# Reading a nanobody interface on LPXK

How does a binder grip a site that mixes greasy side chains, exposed backbone and scattered charges? Our target is LPXK, the probable mitochondrial tetraacyldisaccharide 4'-kinase of Arabidopsis thaliana. It offers a helical patch to cover, a strand to hydrogen-bond with, and charges that need partners or water. All structures and binding outcomes here are computational predictions, not measured results.

Target sequence: IASSLYGVALQIRRSLYRYSLLQKHRLPVPVISVGNLSWGGNGKTPMVEYISQFLVDSGLTPLILTRGYAGGDEVKMLERHLRGGPVKIGVGANRAATAALFLDKYGCVDSSSLRSFFDLHERAQVWTISEKIGCIILDDGMQHWSLSRDLEIVMLNGLNPWGNGHLMPHGPLREPLLALERADVAVVHHVDLITKQSLRDIENMIQGFKKSIPIFYSKMVPKYLFDVKNARSHVALEALRCASVLCVSAIGSADAFVKSIEMTGAHYVDRLDFSDHHLFEAEDVETMSRRAKGLEHKSNCKPIIVVTEKDYDRDPEILKCLDSYTVLVLCSELQITPILETDVDSFNYTLMKALAAKFYVSS

Starting nanobody: QVQLVESGGGVVQPGRSLRLSCAASGFTFSDYAMGWYRQAPGKQRELVASISSGGDYINYADSVKGRFTISRDNSKNTMYLQMNSLKPEDTAVYYCARVQVWETSTGYEVFDYWGQGTQVTVSS

Backbone model:
Amino acid sequence: IASSLYGVALQIRRSLYRYSLLQKHRLPVPVISVGNLSWGGNGKTPMVEYISQFLVDSGLTPLILTRGYAGGDEVKMLERHLRGGPVKIGVGANRAATAALFLDKYGCVDSSSLRSFFDLHERAQVWTISEKIGCIILDDGMQHWSLSRDLEIVMLNGLNPWGNGHLMPHGPLREPLLALERADVAVVHHVDLITKQSLRDIENMIQGFKKSIPIFYSKMVPKYLFDVKNARSHVALEALRCASVLCVSAIGSADAFVKSIEMTGAHYVDRLDFSDHHLFEAEDVETMSRRAKGLEHKSNCKPIIVVTEKDYDRDPEILKCLDSYTVLVLCSELQITPILETDVDSFNYTLMKALAAKFYVSS
Amino acid sequence: QVQLVESGGGVVQPGRSLRLSCAASGFTFSDYAMGWYRQAPGKQRELVASISSGGDYINYADSVKGRFTISRDNSKNTMYLQMNSLKPEDTAVYYCARVQVWETSTGYEVFDYWGQGTQVTVSS
């Protein structure tokens, strides 16, 4: 009954916007929305980071707008990854109000400068336009209809794209699948973990709602580690080669995490899995120490304890209590996975084309 | 209509404790970070403490660290400020405020709604 009432409320809201009874705010810079149809594991935040870094490398300063739900794990991770760079991250429930405050504080790149930027970028010239905000990225933006967007990217978890098919609270869907009609681009995440038949089934379902929608593919790729006691110092993945490793995680995908560590060439890999979203406590640190001591005895070398970014960001300080062992955090990045050799170029081109479209007017 | 209603103020002797409450209505409380400000006579409002929407990110002004504890109960739409070891310098009107915007890199906070305030007086 609650899901049915939620579904009716969504339909009323859709109708109000369709018939122009509610108005959308338009912002003076391009707006990219990264969202999903269901909760869990679809690569939304890593995609926001990917787009942010691409824009920075292209010479634009992005503003990420996020709501910071549930204690801000994803905000903490974004801040940690983007620290030291030009990216602005604004946290607030009202995205339009957050945008307005940041645009006022930092300024925005004017239309003529953005047009010049896109003209120069087309000619493959590198140019840093300004420290002013040149693009806004809506983290988890699909359900935030009050802001006009220039590109709607929908992330889908390849392992479980539809959940049980039911709206909240009975299932993980935030909107009916018909909402795919609003997407400009779909990205299927975790394609390295699914069969080709599953991927085709997902593609067919997406195209059933929007026939001509571009579909791209992504995965998480381990890139480096860092020591919990020195988060600024990057450690190469090769540090785990021939090592004894204790994998500790409280995530839904512990098997994928352990597999990633095994693929580094570690000699001996043990695991200590906690329930998803478990907050580590002093008792857990003692359990980690006892397990590491056991592994040390078996392998005759001191093990390295490895945790996920999610587990670190939940409570960075608790892991520092493991004084006797090196504790490293495995850091991964989203990668656009070419099914065709041109898929990466096509995705980046799609982003640039959408940004340019705001400023290519016949005048 | 956003409403923030403070309670728990009063007159106390130095070294004693008070607990302030802020009852929130008219918005989804669990979506917003919240804060306590205070204003002594003739001075500008100053931040006392702030707490994230989930309760796990907390800031304190240096003048109150170790003495004051901010908390929230999202099921009751209520934020609290436990004030221990009160000093005459803590005498002020205490305001509950809702965070509109938070910037991660600078810690800059913007508040959009304020309560009417509750008086705390610490006198010997």
């Amino acid at each position: 009954i609650a899901s049915s009432l939620y579904g009716v409320a969504l339909q009323i809201r859709r109708s109000l916007y369709r018939y122009s009874l509610l108005q959308k705010h338009r912002l003076p810079v391009p707006v990219i929305s990264v969202g999903n149809l269901s909760w869990g594991g679809n690569g939304k935040t890593p995609m926001v980071e990917y787009i942010s870094q691409f824009l920075v490398d292209s010479g634009l300063t992005p503003l990420i707008l996020t709501r910071g739900y549930a204690g801000g794990d994803e905000v903490k991770m974004l801040e940690r990854h983007l620290r030291g760079g030009p990216v602005k991250i604004g946290v607030g429930a009202n995205r339009a109000a957050t945008a307005a405050l940041f645009l006022d504080k930092y300024g925005c790149v004017d239309s003529s400068s953005l047009r010049s930027f896109f003209d120069l970028h087309e000619r493959a010239q590198v140019w840093t336009i300004s420290e002013k905000i040149g693009c806004i990225i809506l983290d988890d933006g699909m359900q935030h209809w009050s802001l006009s967007r220039d590109l709607e990217i929908v992330m889908l978890n390849g392992l479980n794209p539809w959940g049980n098919g039911h709206l909240m609270p009975h299932g993980p869907l935030r909107e009916p699948l018909l909402a795919l009609e609003r997407a400009d681009v779909a990205v299927v995440h975790h394609v390295d973990l699914i069969t080709k038949q599953s991927l085709r089934d997902i593609e067919n379902m997406i195209q059933g709602f929007k026939k001509s929608i571009p579909i791209f593919y992504s995965k998480m790729v381990p890139k480096y580690l860092f020591d919990v006691k020195n988060a600024r110092s990057h450690v190469a993945l090769e540090a785990l080669r021939c090592a004894s490793v204790l994998c500790v995680s409280a995530i839904g995908s512990a098997d994928a995490f352990v597999k990633s560590i095994e693929m580094t060439g570690a000699h001996y890999v043990d695991r200590l899995d906690f329930s998803d979203h478990h907050l580590f406590e002093a008792e857990d640190v003692e359990t980690m120490s006892r397990r590491a001591k056991g592994l040390e005895h078996k392998s005759n070398c001191k093990p390295i304890i490895v945790v996920t970014e999610k587990d670190y960001d939940r409570d960075p300080e608790i892991l520092k209590c493991l004084d006797s062992y090196t504790v490293l955090v495995l850091c991964s990045e989203l990668q656009i996975t070419p099914i065709l050799e041109t898929d990466v170029d096509s995705f980046n081109y799609t982003l640039m084309k959408a940004l340019a479209a705001k400023f290519y007017v016949s005048s | 209509q956003v409403q923030l209603v403070e309670s728990g103020g009063g007159v106390v002797q130095p070294g004693r404790s008070l607990r302030l409450s802020c009852a929130a209505s008219g918005f989804t409380f669990s979506d917003y970070a919240m804060g306590w400000y205070r204003q002594a006579p003739g001075k500008q409002r100053e931040l006392v403490a702030s707490i994230s929407s989930g309760g796990d990110y907390i800031n304190y002004a240096d003048s109150v660290k170790g003495r004051f504890t901010i908390s929230r109960d999202n099921s009751k739409n209520t934020m609290y400020l436990q004030m221990n070891s009160l000093k005459p310098e803590d005498t002020a009107v205490y305001y509950c405020a809702r965070v509109q915007v938070w910037e991660t890199s600078t810690g800059y906070e913007v508040f959009d709604y304020w309560g009417q305030g509750t008086q705390v007086t610490v006198s010997s």

Numbering is sequential along each chain, not by an antibody scheme. Initially, CDR3 residues W102 and T104 make backbone hydrogen bonds with target V91 and I89, while binder V101 and E103 cover the helix bearing target L101, F102, K105 and Y106. Each design modifies the template, the best binder so far.

## 1. Positions 57, 103, 104, 108 and 110

What happens with Y to K at position 57, E to M at 103, T to Y at 104, Y to Q at 108 and V to M at 110?

The design ranks far lower and is dropped. The model cannot place it reliably, so its contacts explain nothing. Losing binder E103's salt bridge to target K105 may hurt, as may crowding at binder 104, but neither is isolated.

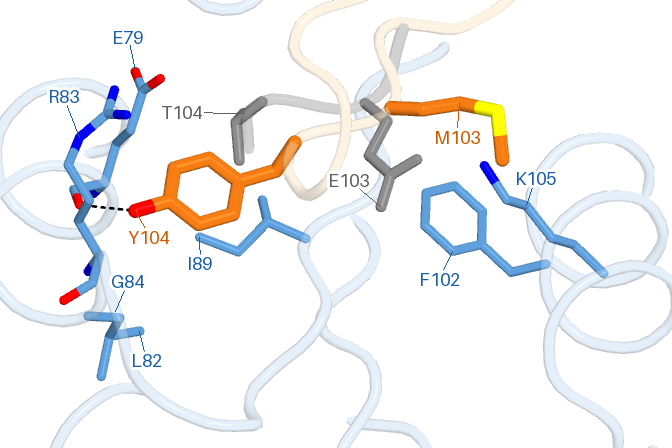
T to Y at position 104 and E to M at 103, old side chains gray and new orange, with target E79, I89, F102 and K105 in blue. The close-ups each come from a single predicted structure, whose polar contacts are dashed; some don't hold up in repeat predictions, and the text doesn't count them.

## 2. Positions 101, 104 and 110

What about V to S at position 101, T to L at 104 and V to L at 110?

The rank barely moves, and the template stays. Binder S101 gives up target F102 but hydrogen-bonds to target T98. Binder L104 keeps its backbone bond and reaches target V75, while L110 still covers target L101. Gains and losses may cancel.

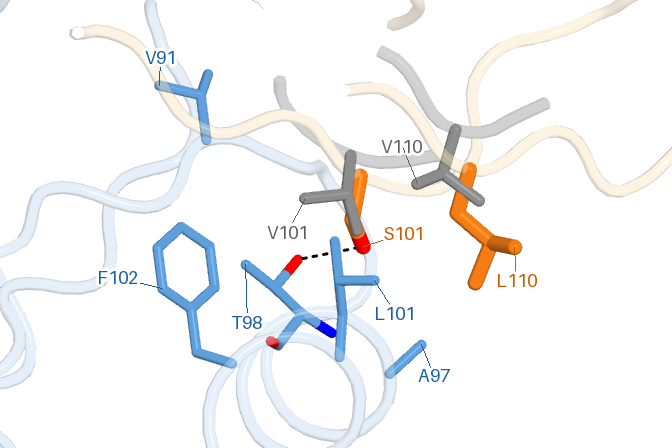
V to S at position 101 and V to L at 110, with target T98, L101 and F102.

## 3. Positions 50 and 106 to 109

How does the binder fare with S to L at position 50, T to G at 106, G to K at 107, Y to W at 108 and E to R at 109?

It is more likely to bind, by the model, and becomes the template. Binder Y108 only grazes target K105, whereas W108 lies against target L101, F102, K105 and Y106, hydrogen-bonding to the last. This coverage plausibly outweighs binder E103's lost salt bridge. The other substitutions make little or no contact, but could shape the loop.

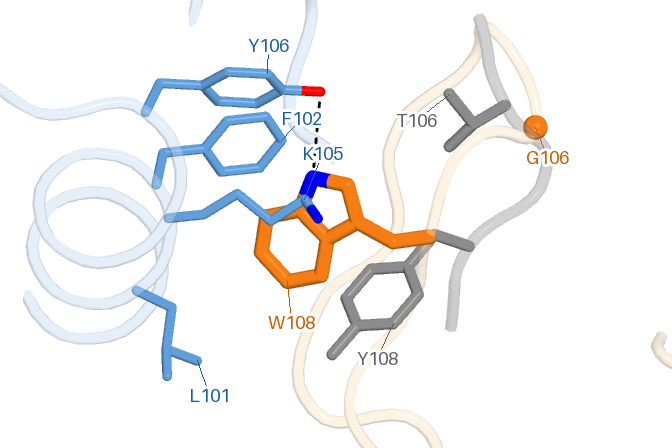
Y to W at position 108 and T to G at 106, with target L101, F102, K105 and Y106.

## 4. Position 102

What does W to Y at position 102 do alone?

The model finds binding far less likely, so the template stands. Binder W102 rests on target V91 and bonds to its backbone; the tyrosine version has no dependable placement. Tyrosine offers the same backbone, so the larger ring may help seat this template's loop.

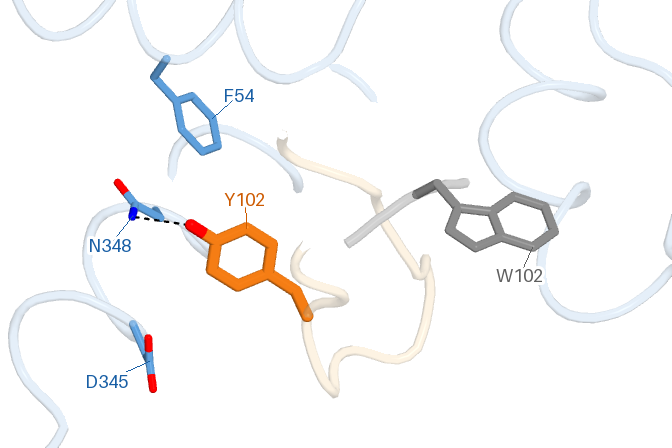
W to Y at position 102, old binder overlaid on the new pose, with target F54, D345 and N348.

## 5. Positions 56 and 100

Where do D to Y at position 56 and Q to V at 100 lead?

They lead to a lower rank, and neither is kept. Binder Y56 meets target G72 instead of G71, while V100 loses glutamine's contact with target L101. CDR1 also loses its salt bridge to target R67 and its contact with target A93, suggesting an unfavorable shift in seating.

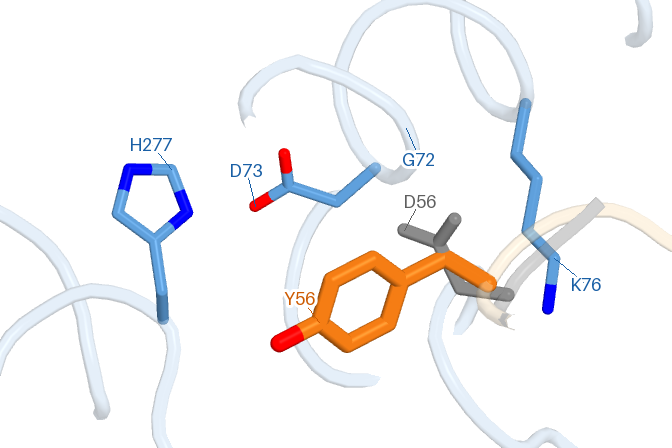
D to Y at position 56, old binder overlaid on the new pose, with target G72, D73 and K76.

## 6. Positions 105 and 108

What would you expect from S to R at position 105 with W to Y at 108?

This design ranks higher and takes over as template. Unlike the uninvolved serine, binder R105 forms a salt bridge with target E79. Binder Y108 now covers target L101, F102 and K105 and hydrogen-bonds to the backbone of that leucine. Either substitution could help. Tyrosine does more here than in the starting binder, perhaps because its neighbors have changed.

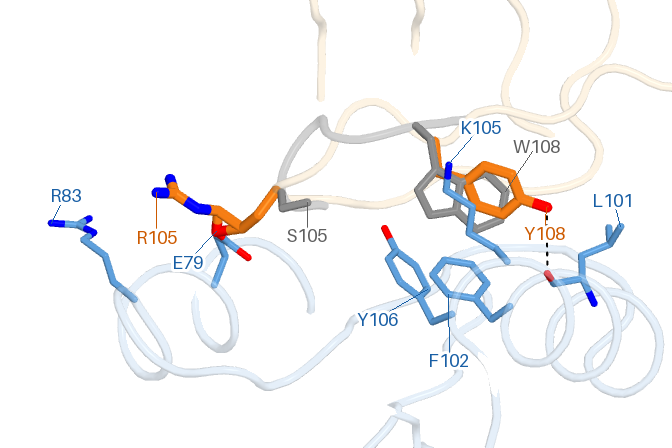
W to Y at position 108 and S to R at 105, with target E79, L101, F102 and K105.

## 7. Positions 57 and 105

What follows from Y to T at position 57 and R to S at 105?

Binding is about as likely, by the model, and the template remains. The salt bridge to target E79 disappears, while binder T57 gains contact with target K76. Either that compensates or the bridge contributes little.

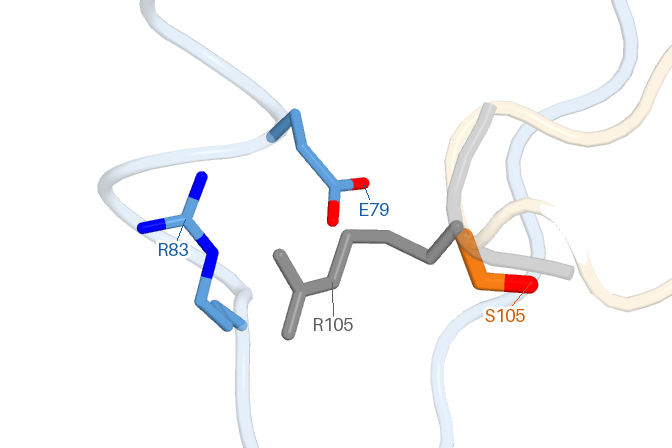
R to S at position 105, with target E79 and R83.

## 8. Positions 33, 57 and 105

How about A to L at position 33, Y to W at 57 and R to S at 105?

The combination ranks lower and is set aside. Binder L33 reaches target V91, and W57 reaches target K76. However, the arginine's salt bridge goes, as do binder D56's hydrogen bond to target K76 and binder V110's contact with target L101. Added bulk may displace useful contacts.

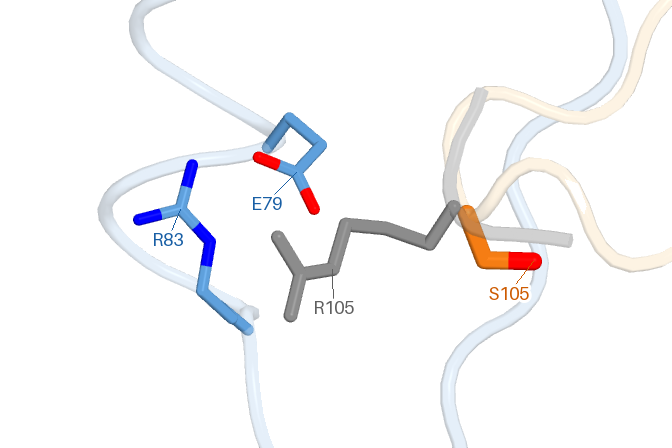
R to S at position 105, beside target E79 and R83.

## 9. Positions 57 and 105

And if Y to W at position 57 comes with R to T at 105?

The design ranks higher, giving a new template. Where binder Y57 has no lasting contact, W57 spreads across target V75, K76 and E79. Even charged side chains have carbon stems that a broad ring can cover. Binder T105 makes no lasting contact, so this packing probably offsets the lost bridge. The comparison casts suspicion on L33 in design 8, though position 105 also differs.

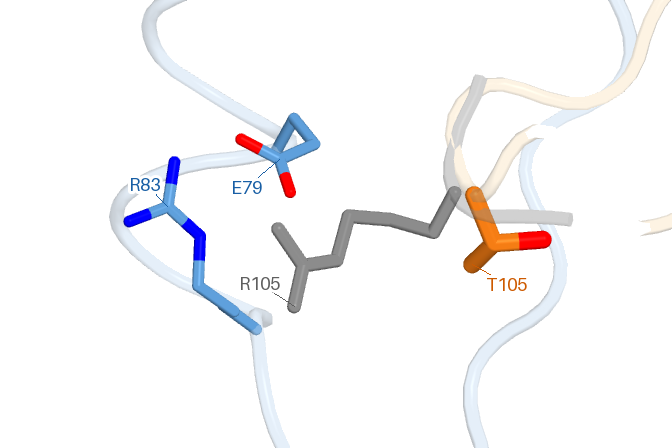
R to T at position 105, with target E79 and R83.

## 10. Positions 57, 102 and 105

What comes of W to T at position 57, W to Y at 102 and T to S at 105?

The rank is roughly level, leaving the template in place. Binder T57 loses tryptophan's contacts, a loss the ranking does not reflect. Binder Y102 preserves both interactions with target V91. This sequence differs from design 4 only at 57 and 108, so tolerance for Y102 appears to depend on context.

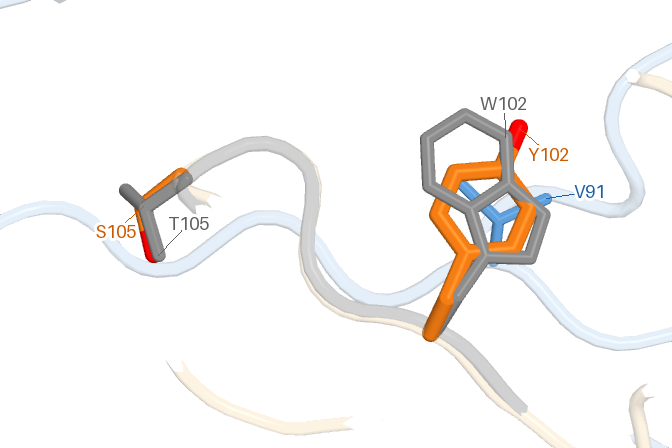
W to Y at position 102 and T to S at 105, with target V91.

## 11. Positions 100 and 105

How do Q to K at position 100 and T to S at 105 compare?

They rank about the same and are not adopted. Binder K100 leans on target L101 as glutamine does, probably through its carbon stem, and binder 105 stays uninvolved.

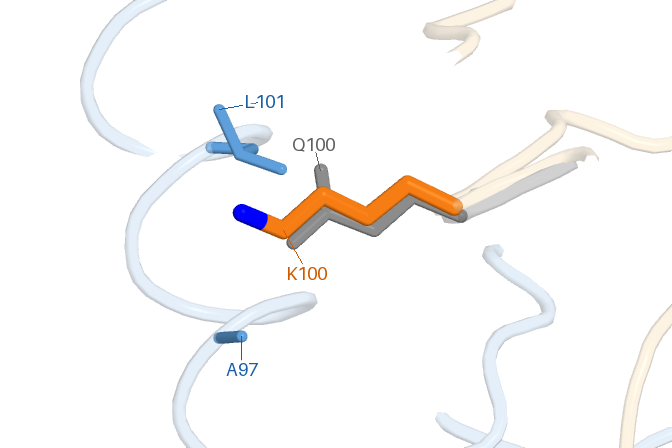
Q to K at position 100, with target A97 and L101.

## 12. Positions 101 and 103

What about V to L at position 101 with E to W at 103?

This pair ranks far lower and is discarded. The template's residues both touch target F102, and its glutamate hydrogen-bonds to target Y106. Larger side chains may not fit, but without a trustworthy pose that remains a guess.

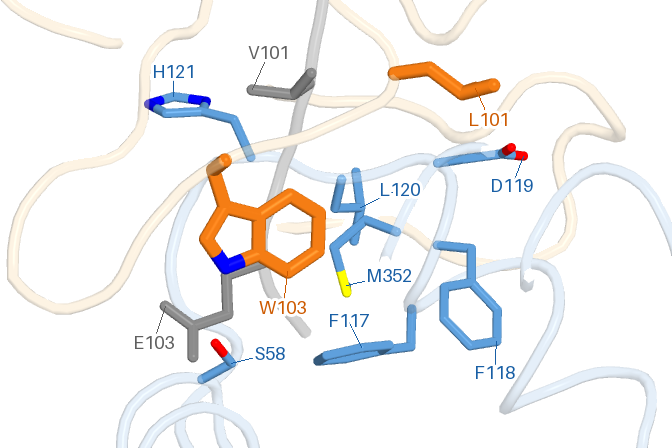
E to W at position 103 and V to L at 101, old binder overlaid on the new pose, with target F117, F118 and L120.

## 13. Positions 35, 50 and 100

What is the effect of G to S at position 35, L to F at 50 and Q to K at 100?

Predicted binding is essentially unchanged, and we keep the template. Binder 35 and 50 have no persistent target contact before or after, and K100 again preserves glutamine's packing.

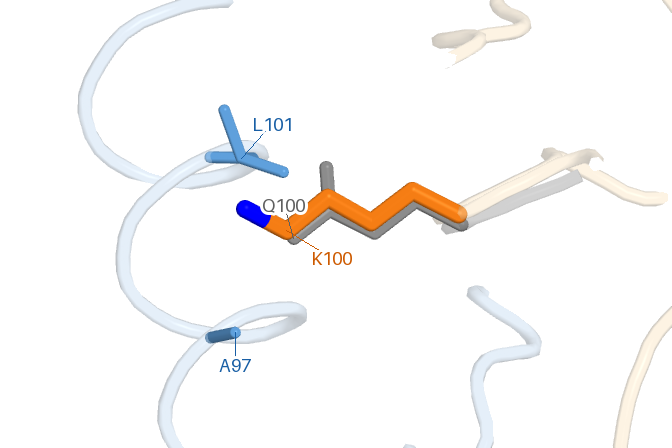
Q to K at position 100, beside target A97 and L101.

## 14. Positions 31 and 100

What if D to E at position 31 accompanies Q to K at 100?

By the model, binding is less likely, so the template holds. Binder E31 retains the salt bridge to target R67, but target L101 loses binder Y108's hydrogen bond and binder V110's contact. Since K100 is tolerated in designs 11 and 13, the longer acid is the likelier cause.

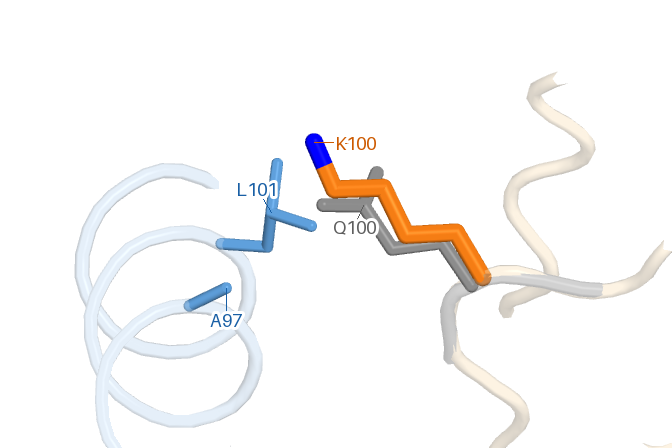
Q to K at position 100, shown with target A97 and L101.

## What does this target want?

Design 9 is the overall best, ranking far higher than the start, with a moderately confident predicted interface. It carries L50, W57, T105, G106, K107 and R109.

Final nanobody: QVQLVESGGGVVQPGRSLRLSCAASGFTFSDYAMGWYRQAPGKQRELVALISSGGDWINYADSVKGRFTISRDNSKNTMYLQMNSLKPEDTAVYYCARVQVWETTGKYRVFDYWGQGTQVTVSS

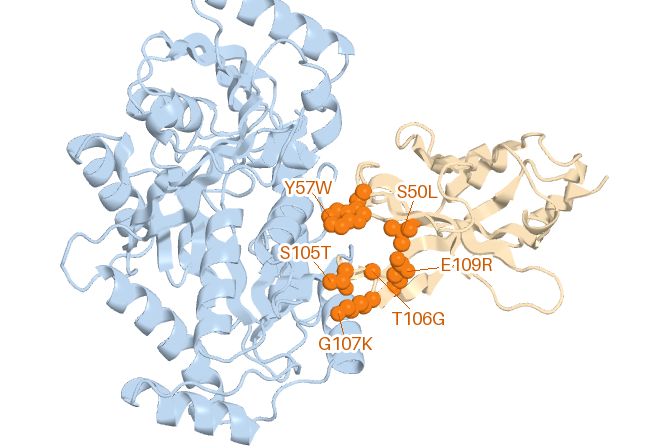
The final complex, target pale blue and binder pale orange, with side chains that differ from the start as orange spheres.

The predictions favor a CDR3 whose backbone at 102 and 104 pairs with target V91 and I89, with tryptophan the safer ring at 102. Against the target helix, they favor compact binder V101, hydrogen-bonding E103, an aromatic at 108, an aliphatic at 110, and glutamine or lysine at 100. At the rim, they favor binder D31 facing target R67. Binder W57 suits target V75, K76 and E79, though neither it nor a salt bridge from binder 105 appears essential.

The predictions discourage enlarging binder 101 and 103 together or combining Y56 with V100, and, less certainly, adding bulk at 33 or length at 31. A new contact offers little if it unsettles those already made.